The starting design was an antibody Fv modelled against the bacterial small ribosomal subunit protein bS16. No experimental measurements were involved: all structures and effects on binding were computed.

Target: MLRIRLSRHGRKKDPHYRVVVAEKHKAREGRFVEIVGYYNPALKPVRLKLDLDRIEHWVKQGAQPSNTVRVLINKVRQST

Starting design: VH: QVQLQQPGTDLVKPGASVKLSCKASGYGFTYNPIHWVKQRPGQGLEWIGNIMWRIEYPNQNEKFKNKATLTVDKSSSTAYMHLSSLTSEDSAVYYCAIRTRYGDYWGQGTTLTVSS VL: DIVMTQSQKFMSTSVGDRVSVTCKASQNVGRAVAWYQQKPGQSPKALIYSASNRFSGVPDRFTGSGSGTDFTLTISDVQSEDLTEYFCEQEYSTPYTFGGGTKLEIK

Modelled complex:
Amino acid sequence: MLRIRLSRHGRKKDPHYRVVVAEKHKAREGRFVEIVGYYNPALKPVRLKLDLDRIEHWVKQGAQPSNTVRVLINKVRQST
Amino acid sequence: QVQLQQPGTDLVKPGASVKLSCKASGYGFTYNPIHWVKQRPGQGLEWIGNIMWRIEYPNQNEKFKNKATLTVDKSSSTAYMHLSSLTSEDSAVYYCAIRTRYGDYWGQGTTLTVSS
Amino acid sequence: DIVMTQSQKFMSTSVGDRVSVTCKASQNVGRAVAWYQQKPGQSPKALIYSASNRFSGVPDRFTGSGSGTDFTLTISDVQSEDLTEYFCEQEYSTPYTFGGGTKLEIK
């Protein structure tokens, strides 16, 4: 089952995430089905970029966004 | 299926700037970031950074933050790396690559020579 | 930065042998390691992703193993075209970093 989730990209004290399409499995995998965004909550201003068209494509294919990703999607949609 | 085309050579003078290009083609090339890698003889491979095509999000090695600037032009399907304030240490082969779990696609590399 | 160490720069082997190229990460990188082959005058070619997953078209004689800090690329039944250079790379966190390379030579 495919998921759309955050994947840690930076060090533990420097949170830098990719938003990825991946199978449900262990953390620390280097390759994903697709990278559909980036999220850096430590920056001022916060950097959040999502490819909403690609996210919609994968959701239509049955991929499940995590609760955190759903929140981020809503934030991007409300800002546009 | 994805193909990346790079110019074979470029010769530039110290202190100048250069804009290296990487033209992509093939189905789905925009779905994963394009990476830039430097290779000097005897120095191995260095990751410079990557940039996402569709959201234009660069992610860069701090070592190259003041040397290299990554951009993409979606209308021409071309990625660019601008190198500034060139020195002999910038003489290298520069590769572009799209790296996925289904396959890796590499350009043939551009040999940059910085010489007076 | 995460340092990827390939402790042997050169390794001698013979056609038909089994050889193992090792790579050590300076910190835990999970399974986020790729292996590359590079022939003289060519761009790198990816063999393995996520420590042990072979790309399509890569011969079965190439196997990857390891997790955490210790990784191995094993070539069984070495062929003459395999006598070239191999690099590991961690893809766990940026900057992504490569090992220094291991060149396989004829014994």

Residues are numbered sequentially along each chain, not by an antibody scheme. Heavy CDR-H1 and CDR-H2 lay across the target strand running from E34 to Y38 and reached target K49, D51 and R54. CDR-H3 and the light chain surrounded target R31, which formed salt bridges with heavy D104 and light E91. Light CDR-L1 held target R28, while CDR-L3 met target H9 and R18. Each step was made on the best design so far, called the parent, and compared with it.

## Step 1: heavy I55L/R101E, light Y92F

Heavy I55 rested on target G37, K49 and D51, heavy R101 on target F32 and V33, and light Y92 on target R28. The variant ranked level with the parent and was not kept. In a shifted pose, L55 added target Y38, E101 lay against target E23, R31 and F32, and F92 left target R28. Gains and losses may have cancelled.

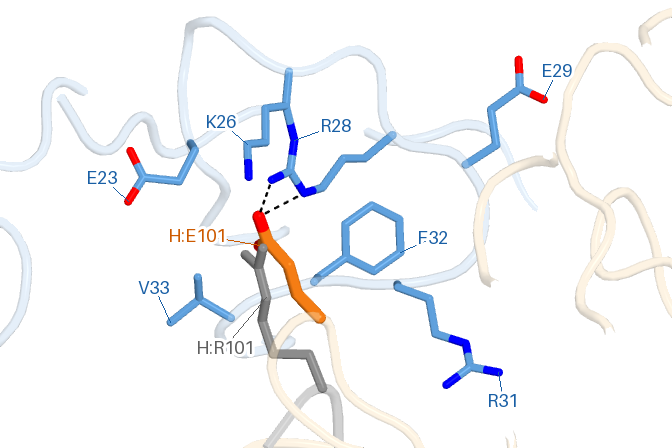
Heavy R101E near target E23, R31 and F32, with the old side chain gray, the new one orange and target residues blue. Only one of the repeated predictions is pictured each time, with dashes for its possible hydrogen bonds; a bond that most other predictions lack is treated as absent in the text.

## Step 2: light R31K

Light R31, in CDR-L1, shared a backbone hydrogen bond with target R28. Lysine left the ranking essentially unchanged, so the parent stayed. K31 only grazed target R28 and E29, but it preserved the positive charge, which may have been enough.

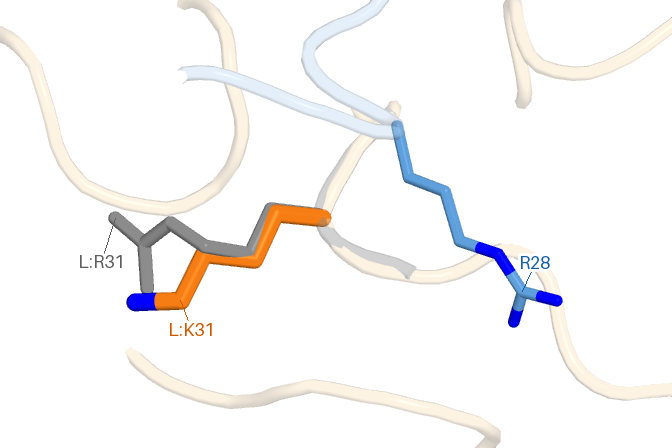
Light R31K beside target R28.

## Step 3: heavy I55E

Heavy I55, in CDR-H2, sat against target G37, K49 and D51. Glutamate was predicted to destabilize the complex severely and was dropped. No reliable pose emerged, so its contacts were unknown. Trading nonpolar packing for a negative charge near target D51 was a plausible cause, consistent with the tolerance of leucine in step 1.

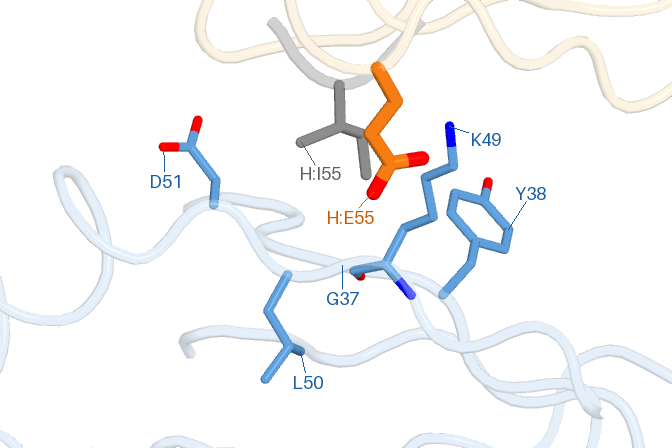
Heavy I55E laid onto the parent's pose, near target G37, K49 and D51.

## Step 4: light A34L/S93E/T94D

Light A34 barely reached target R31. In CDR-L3, light S93 brushed target H9 and light T94 packed against it. The combination was predicted to stabilize the complex and became the parent.

E93 formed a salt bridge with target R8 and lay against target R11. D94 paired with target R18 and hydrogen-bonded to target H16 and the backbone of H9. L34 added little contact. Matching carboxylates to this basic patch probably helped, although the replacements were not tested separately here.

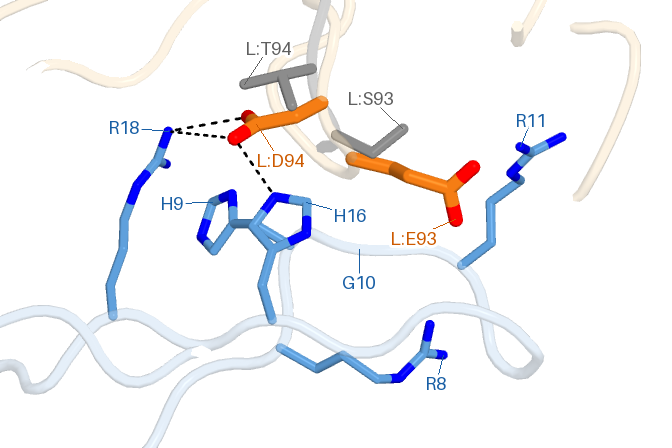
Light S93E/T94D among target R8, H9, R11, H16 and R18.

## Step 5: heavy R99K

Heavy R99, in CDR-H3, placed a positive charge close to target R31. With lysine the design ranked higher, and it was carried forward. K99 remained near that like charge but now packed against the arginine, and heavy R101 gained a hydrogen bond to the backbone of target R31. The smaller charged group may have let the pocket close more snugly.

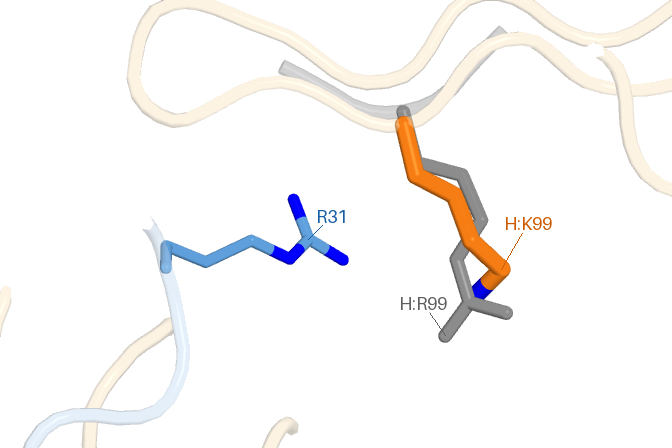
Heavy R99K next to target R31.

## Step 6: heavy P33G/D104E, light E93D

Heavy P33 packed on target I35, heavy D104 paired with target R31, and light E93 lay along target R11. This variant ranked far lower and was discarded. G33 lost its contact and the shorter D93 only skimmed target H9 and G10, while E104 kept the salt bridge. Lost packing, a looser CDR-H1 or altered geometry around target R31 could each have contributed.

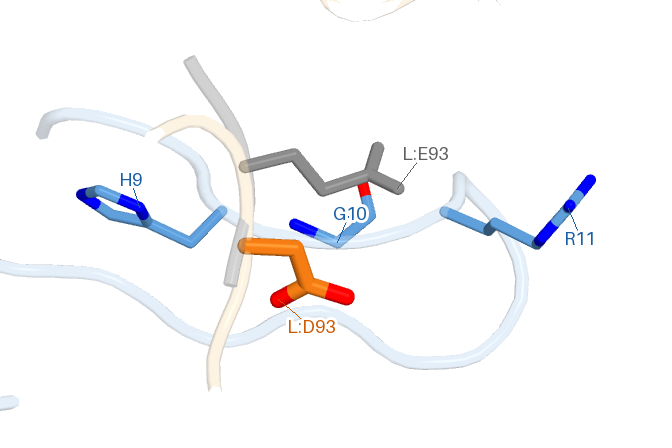
Light E93D near target H9, G10 and R11.

## Step 7: heavy R101L

Heavy R101 formed a salt bridge with target E23, hydrogen-bonded to the backbone of target R31 and packed on target R31 and F32. Leucine made no appreciable difference to the ranking and was not adopted. It covered target R31, F32 and V33, suggesting that nonpolar contact could stand in for the polar bonds.

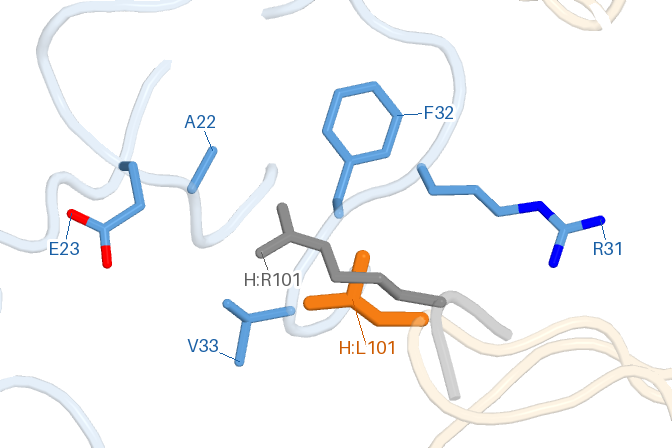
Heavy R101L beside target E23, R31, F32 and V33.

## Step 8: heavy T100L, light L34W/S50G

Heavy T100 bound target R31 through a backbone hydrogen bond, light L34 packed on that arginine, and light S50 hydrogen-bonded to the backbone of target E29. Together the replacements were predicted to destabilize the complex, and the parent was retained. L100 kept its bond and W34 reached target G30 and R31, but G50 nearly lost target E29, and heavy R101 lost its hold on target F32. Crowding or the missing serine bond may have been responsible.

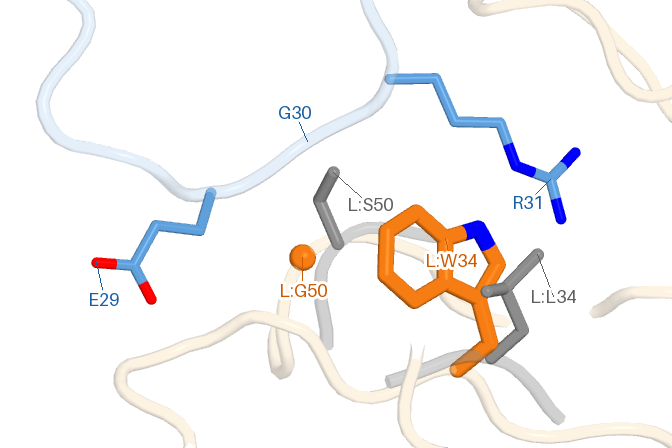
Light L34W/S50G around target E29, G30 and R31.

## Step 9: heavy Y31L/M52L, light E93L

Heavy Y31 touched target R54, heavy M52 covered target I35, V36 and Y38, and light E93 touched target R11. The ranking held steady, and the parent with it. L31 still met target R54, L52 retained target I35 and Y38, and L93 lay on target H9. Leucine seemed to supply comparable packing.

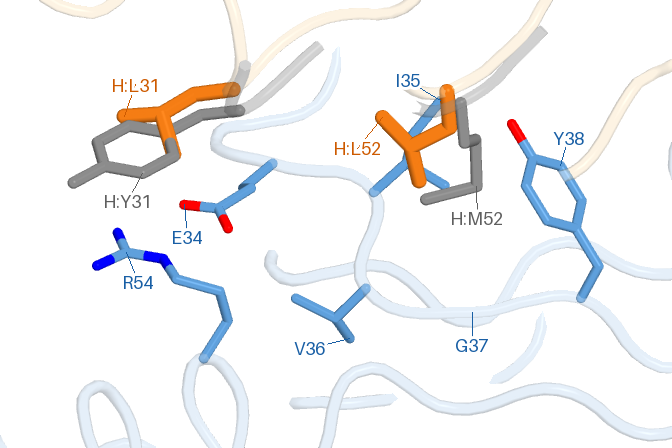
Heavy Y31L/M52L near target I35, V36, Y38 and R54.

## Step 10: heavy Y102D, light L34A/E93I

Heavy Y102 scarcely touched target V33, while light L34 and E93 packed on target R31 and R11, respectively. No clear change in stability was predicted, so the variant was set aside. D102 made no lasting contact, A34 drew back from target R31, and I93 settled on target H9. As in step 9, nonpolar packing may have compensated for the missing glutamate.

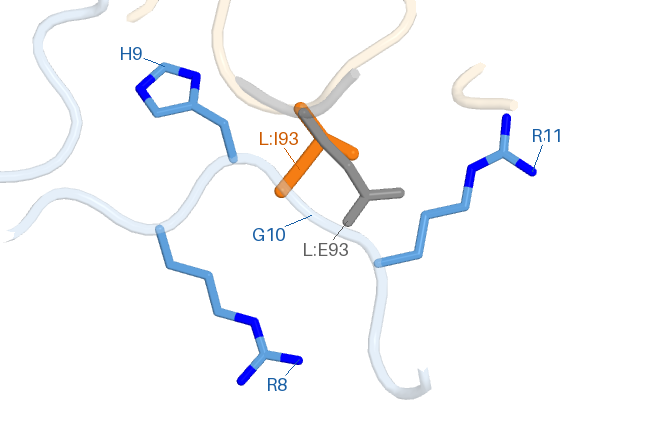
Light E93I near target R8, H9 and R11.

## Step 11: light E93S

Light E93, which lay against target R11, was returned to serine. The reversion ranked lower and was not kept. S93 hydrogen-bonded to the backbone of target H9, while light L34 and Y49 lost their packing on target R31. Glutamate therefore contributed in this parent. Since variants with leucine or isoleucine had held level, side-chain bulk may have mattered as well as charge.

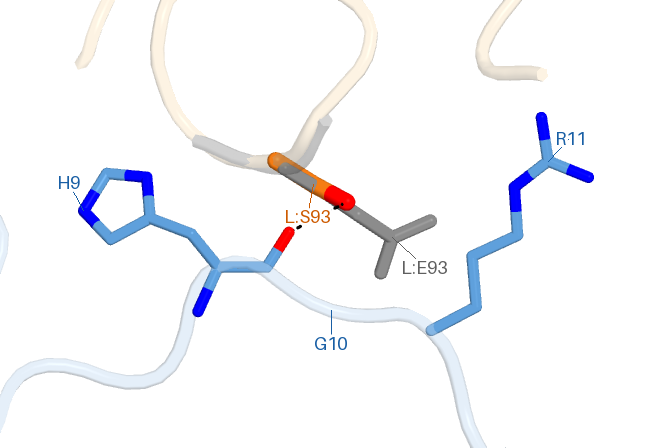
Light E93S near target H9, G10 and R11.

## Step 12: heavy N32H/W53F, light L34A

Neither heavy N32 nor heavy W53 had a steady target contact, and light L34 packed on target R31. The set was predicted to stabilize the complex and formed the new parent. H32 grazed target V33, F53 still made no lasting contact, and A34 barely met target R31, so direct contacts did not explain the gain. Heavy I55, however, picked up target V36, Y38 and a backbone hydrogen bond to target K49, hinting that the heavy loops had settled differently.

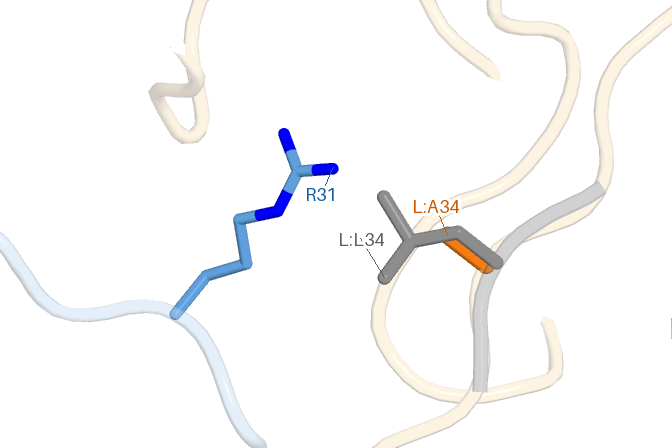
Light L34A beside target R31.

## Step 13: heavy R54A/D104E, light Y96T

Heavy R54 paired with target D51 and packed on target R54 despite their like charges. Heavy D104 paired with target R31, and light Y96 brushed target H9 and G30. A large destabilization was predicted, and the parent stood. A54 lost its salt bridge and T96 had no steady contact. E104 kept its pairing, but heavy K99 left target R31. Either the lost bridge or the disturbed pocket could have been costly; step 6, which shared D104E, had also fallen far.

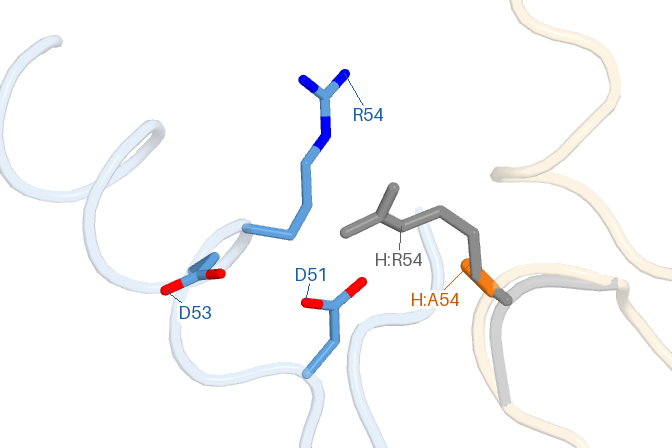
Heavy R54A near target D51, D53 and R54.

## Step 14: heavy Y31R/D104K, light E91Y

Heavy Y31 lay on target E34 and R54, while heavy D104 and light E91 both formed salt bridges with target R31. The design ranked much lower and went no further. K104 lost contact, Y91 moved to target E29, and the new heavy R31 faced the like charge of target R54. Stripping target R31 of its acidic partners was the likeliest cause, though it was not isolated.

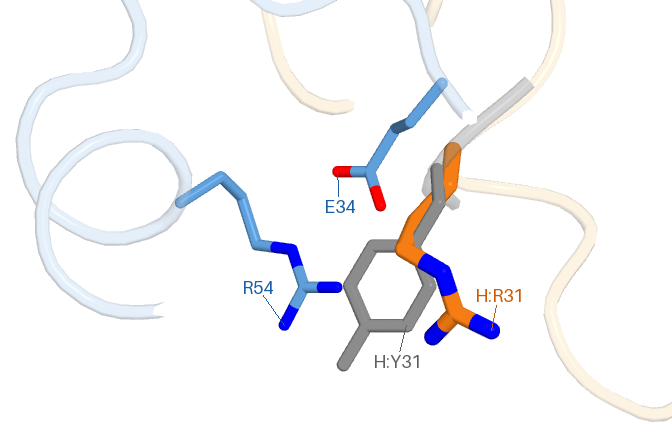
Heavy Y31R near target E34 and R54.

## Step 15: heavy R54E/Y57D, light E91Q

Heavy R54 paired with target D51, heavy Y57 packed on target Y38, R47 and K49, and light E91 paired with target R31. These replacements were predicted to destabilize the complex greatly and were dropped. The pose moved: E54 only grazed target K49, and D57 touched target Y38 and made a backbone hydrogen bond to target R18. Q91 hydrogen-bonded to target R31 without offering a charge. Lost ion pairs and aromatic packing probably outweighed the new bonds.

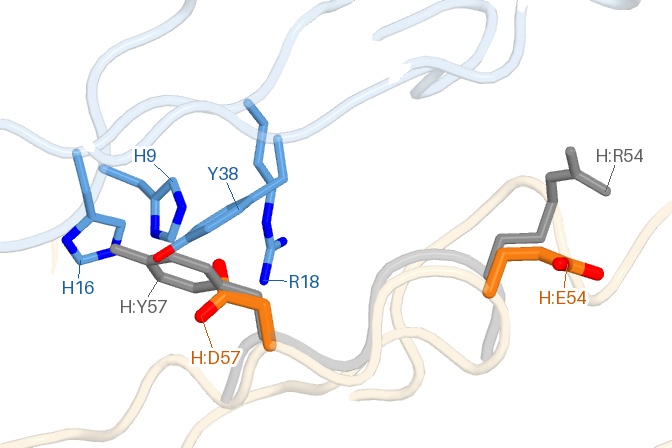
Heavy R54E/Y57D near target R18 and Y38, with the old binder laid onto the new pose.

## Step 16: heavy K99Q, light Y92F/D94N

Heavy K99 packed on target R31, light Y92 hydrogen-bonded to target R8 and R28, and light D94 bound target H9, H16 and R18. The variant ranked far below the parent, which was kept. Q99 barely reached target R31, F92 retained packing but no hydrogen bonds, and N94 held only target H9. Similar shapes apparently could not replace the hydroxyl and charges, though their separate shares were unknown.

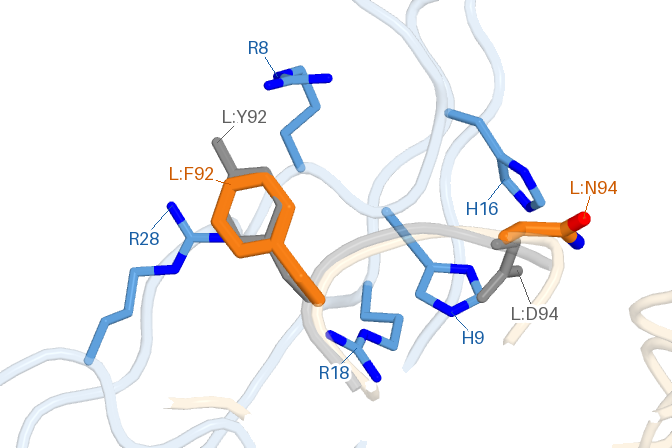
Light Y92F/D94N among target R8, H9, H16, R18 and R28.

## Step 17: heavy Y102F, light Y49L/F55I

Light Y49, a framework residue, packed on target R31. Light F55 barely met that arginine, and heavy Y102 brushed target V33. Predicted stability stayed about the same, and the parent was unchanged. L49 preserved the packing, while F102 and I55 had no steady contacts. This rim of the pocket seemed not to need the original rings.

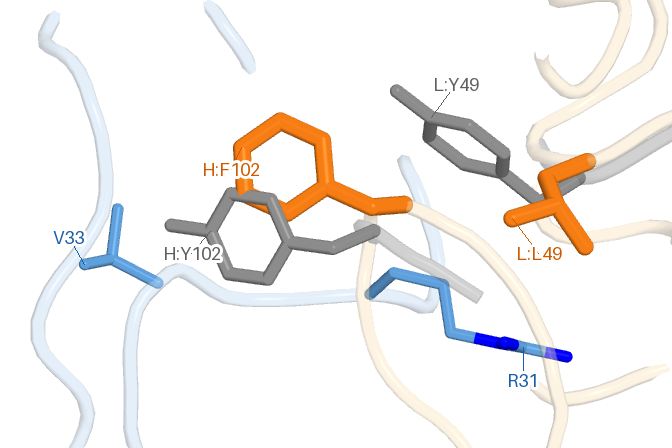
Heavy Y102F and light Y49L near target R31 and V33.

## Step 18: heavy Y31H

Heavy Y31, in CDR-H1, rested on target E34 and R54. Histidine ranked alongside the parent and was not carried forward. It kept that packing and added a hydrogen bond to target R54, perhaps worth little in competition with water.

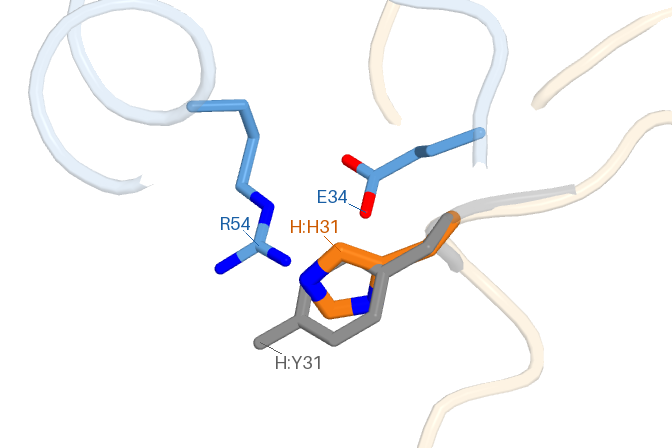
Heavy Y31H beside target E34 and R54.

## What the predictions favored

The best design came from step 12 and ranked far higher than the start, with a confidently predicted interface. It carried heavy N32H/W53F/R99K and light S93E/T94D, with light position 34 back at alanine.

Best design: VH: QVQLQQPGTDLVKPGASVKLSCKASGYGFTYHPIHWVKQRPGQGLEWIGNIMFRIEYPNQNEKFKNKATLTVDKSSSTAYMHLSSLTSEDSAVYYCAIKTRYGDYWGQGTTLTVSS VL: DIVMTQSQKFMSTSVGDRVSVTCKASQNVGRAVAWYQQKPGQSPKALIYSASNRFSGVPDRFTGSGSGTDFTLTISDVQSEDLTEYFCEQEYEDPYTFGGGTKLEIK

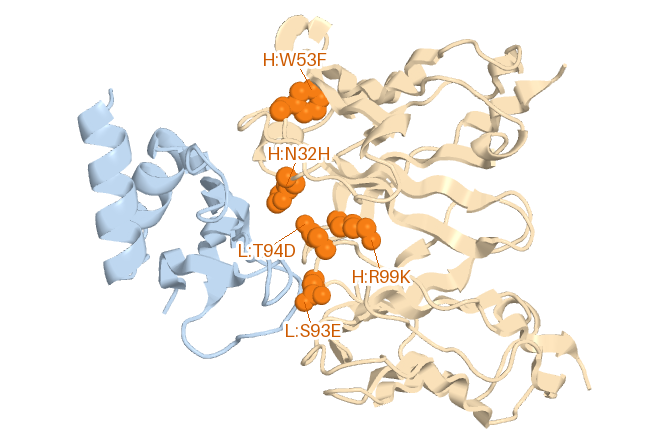
The whole final complex, with the target pale blue, the binder pale orange and side chains that differ from the start as orange spheres.

The predictions favored acidic partners for the target's arginines: heavy D104 and light E91 at target R31, and light E93 and D94 at target R8 and R18. Lysine was preferred over arginine at heavy 99, and light Y92 offered a hydroxyl to target R8 and R28. Across target I35 to K49, the favored surface was nonpolar or aromatic, supplied by heavy P33, M52, I55 and Y57, with heavy R54 pairing with target D51. Heavy 31, 101 and 102 and light 49 accepted some variety.

The clearest things to avoid were glutamate at heavy 55 and serine at light 93. Designs that altered heavy R54 or D104, or light E91 or D94, also ranked far lower, although each of those replacements came with others.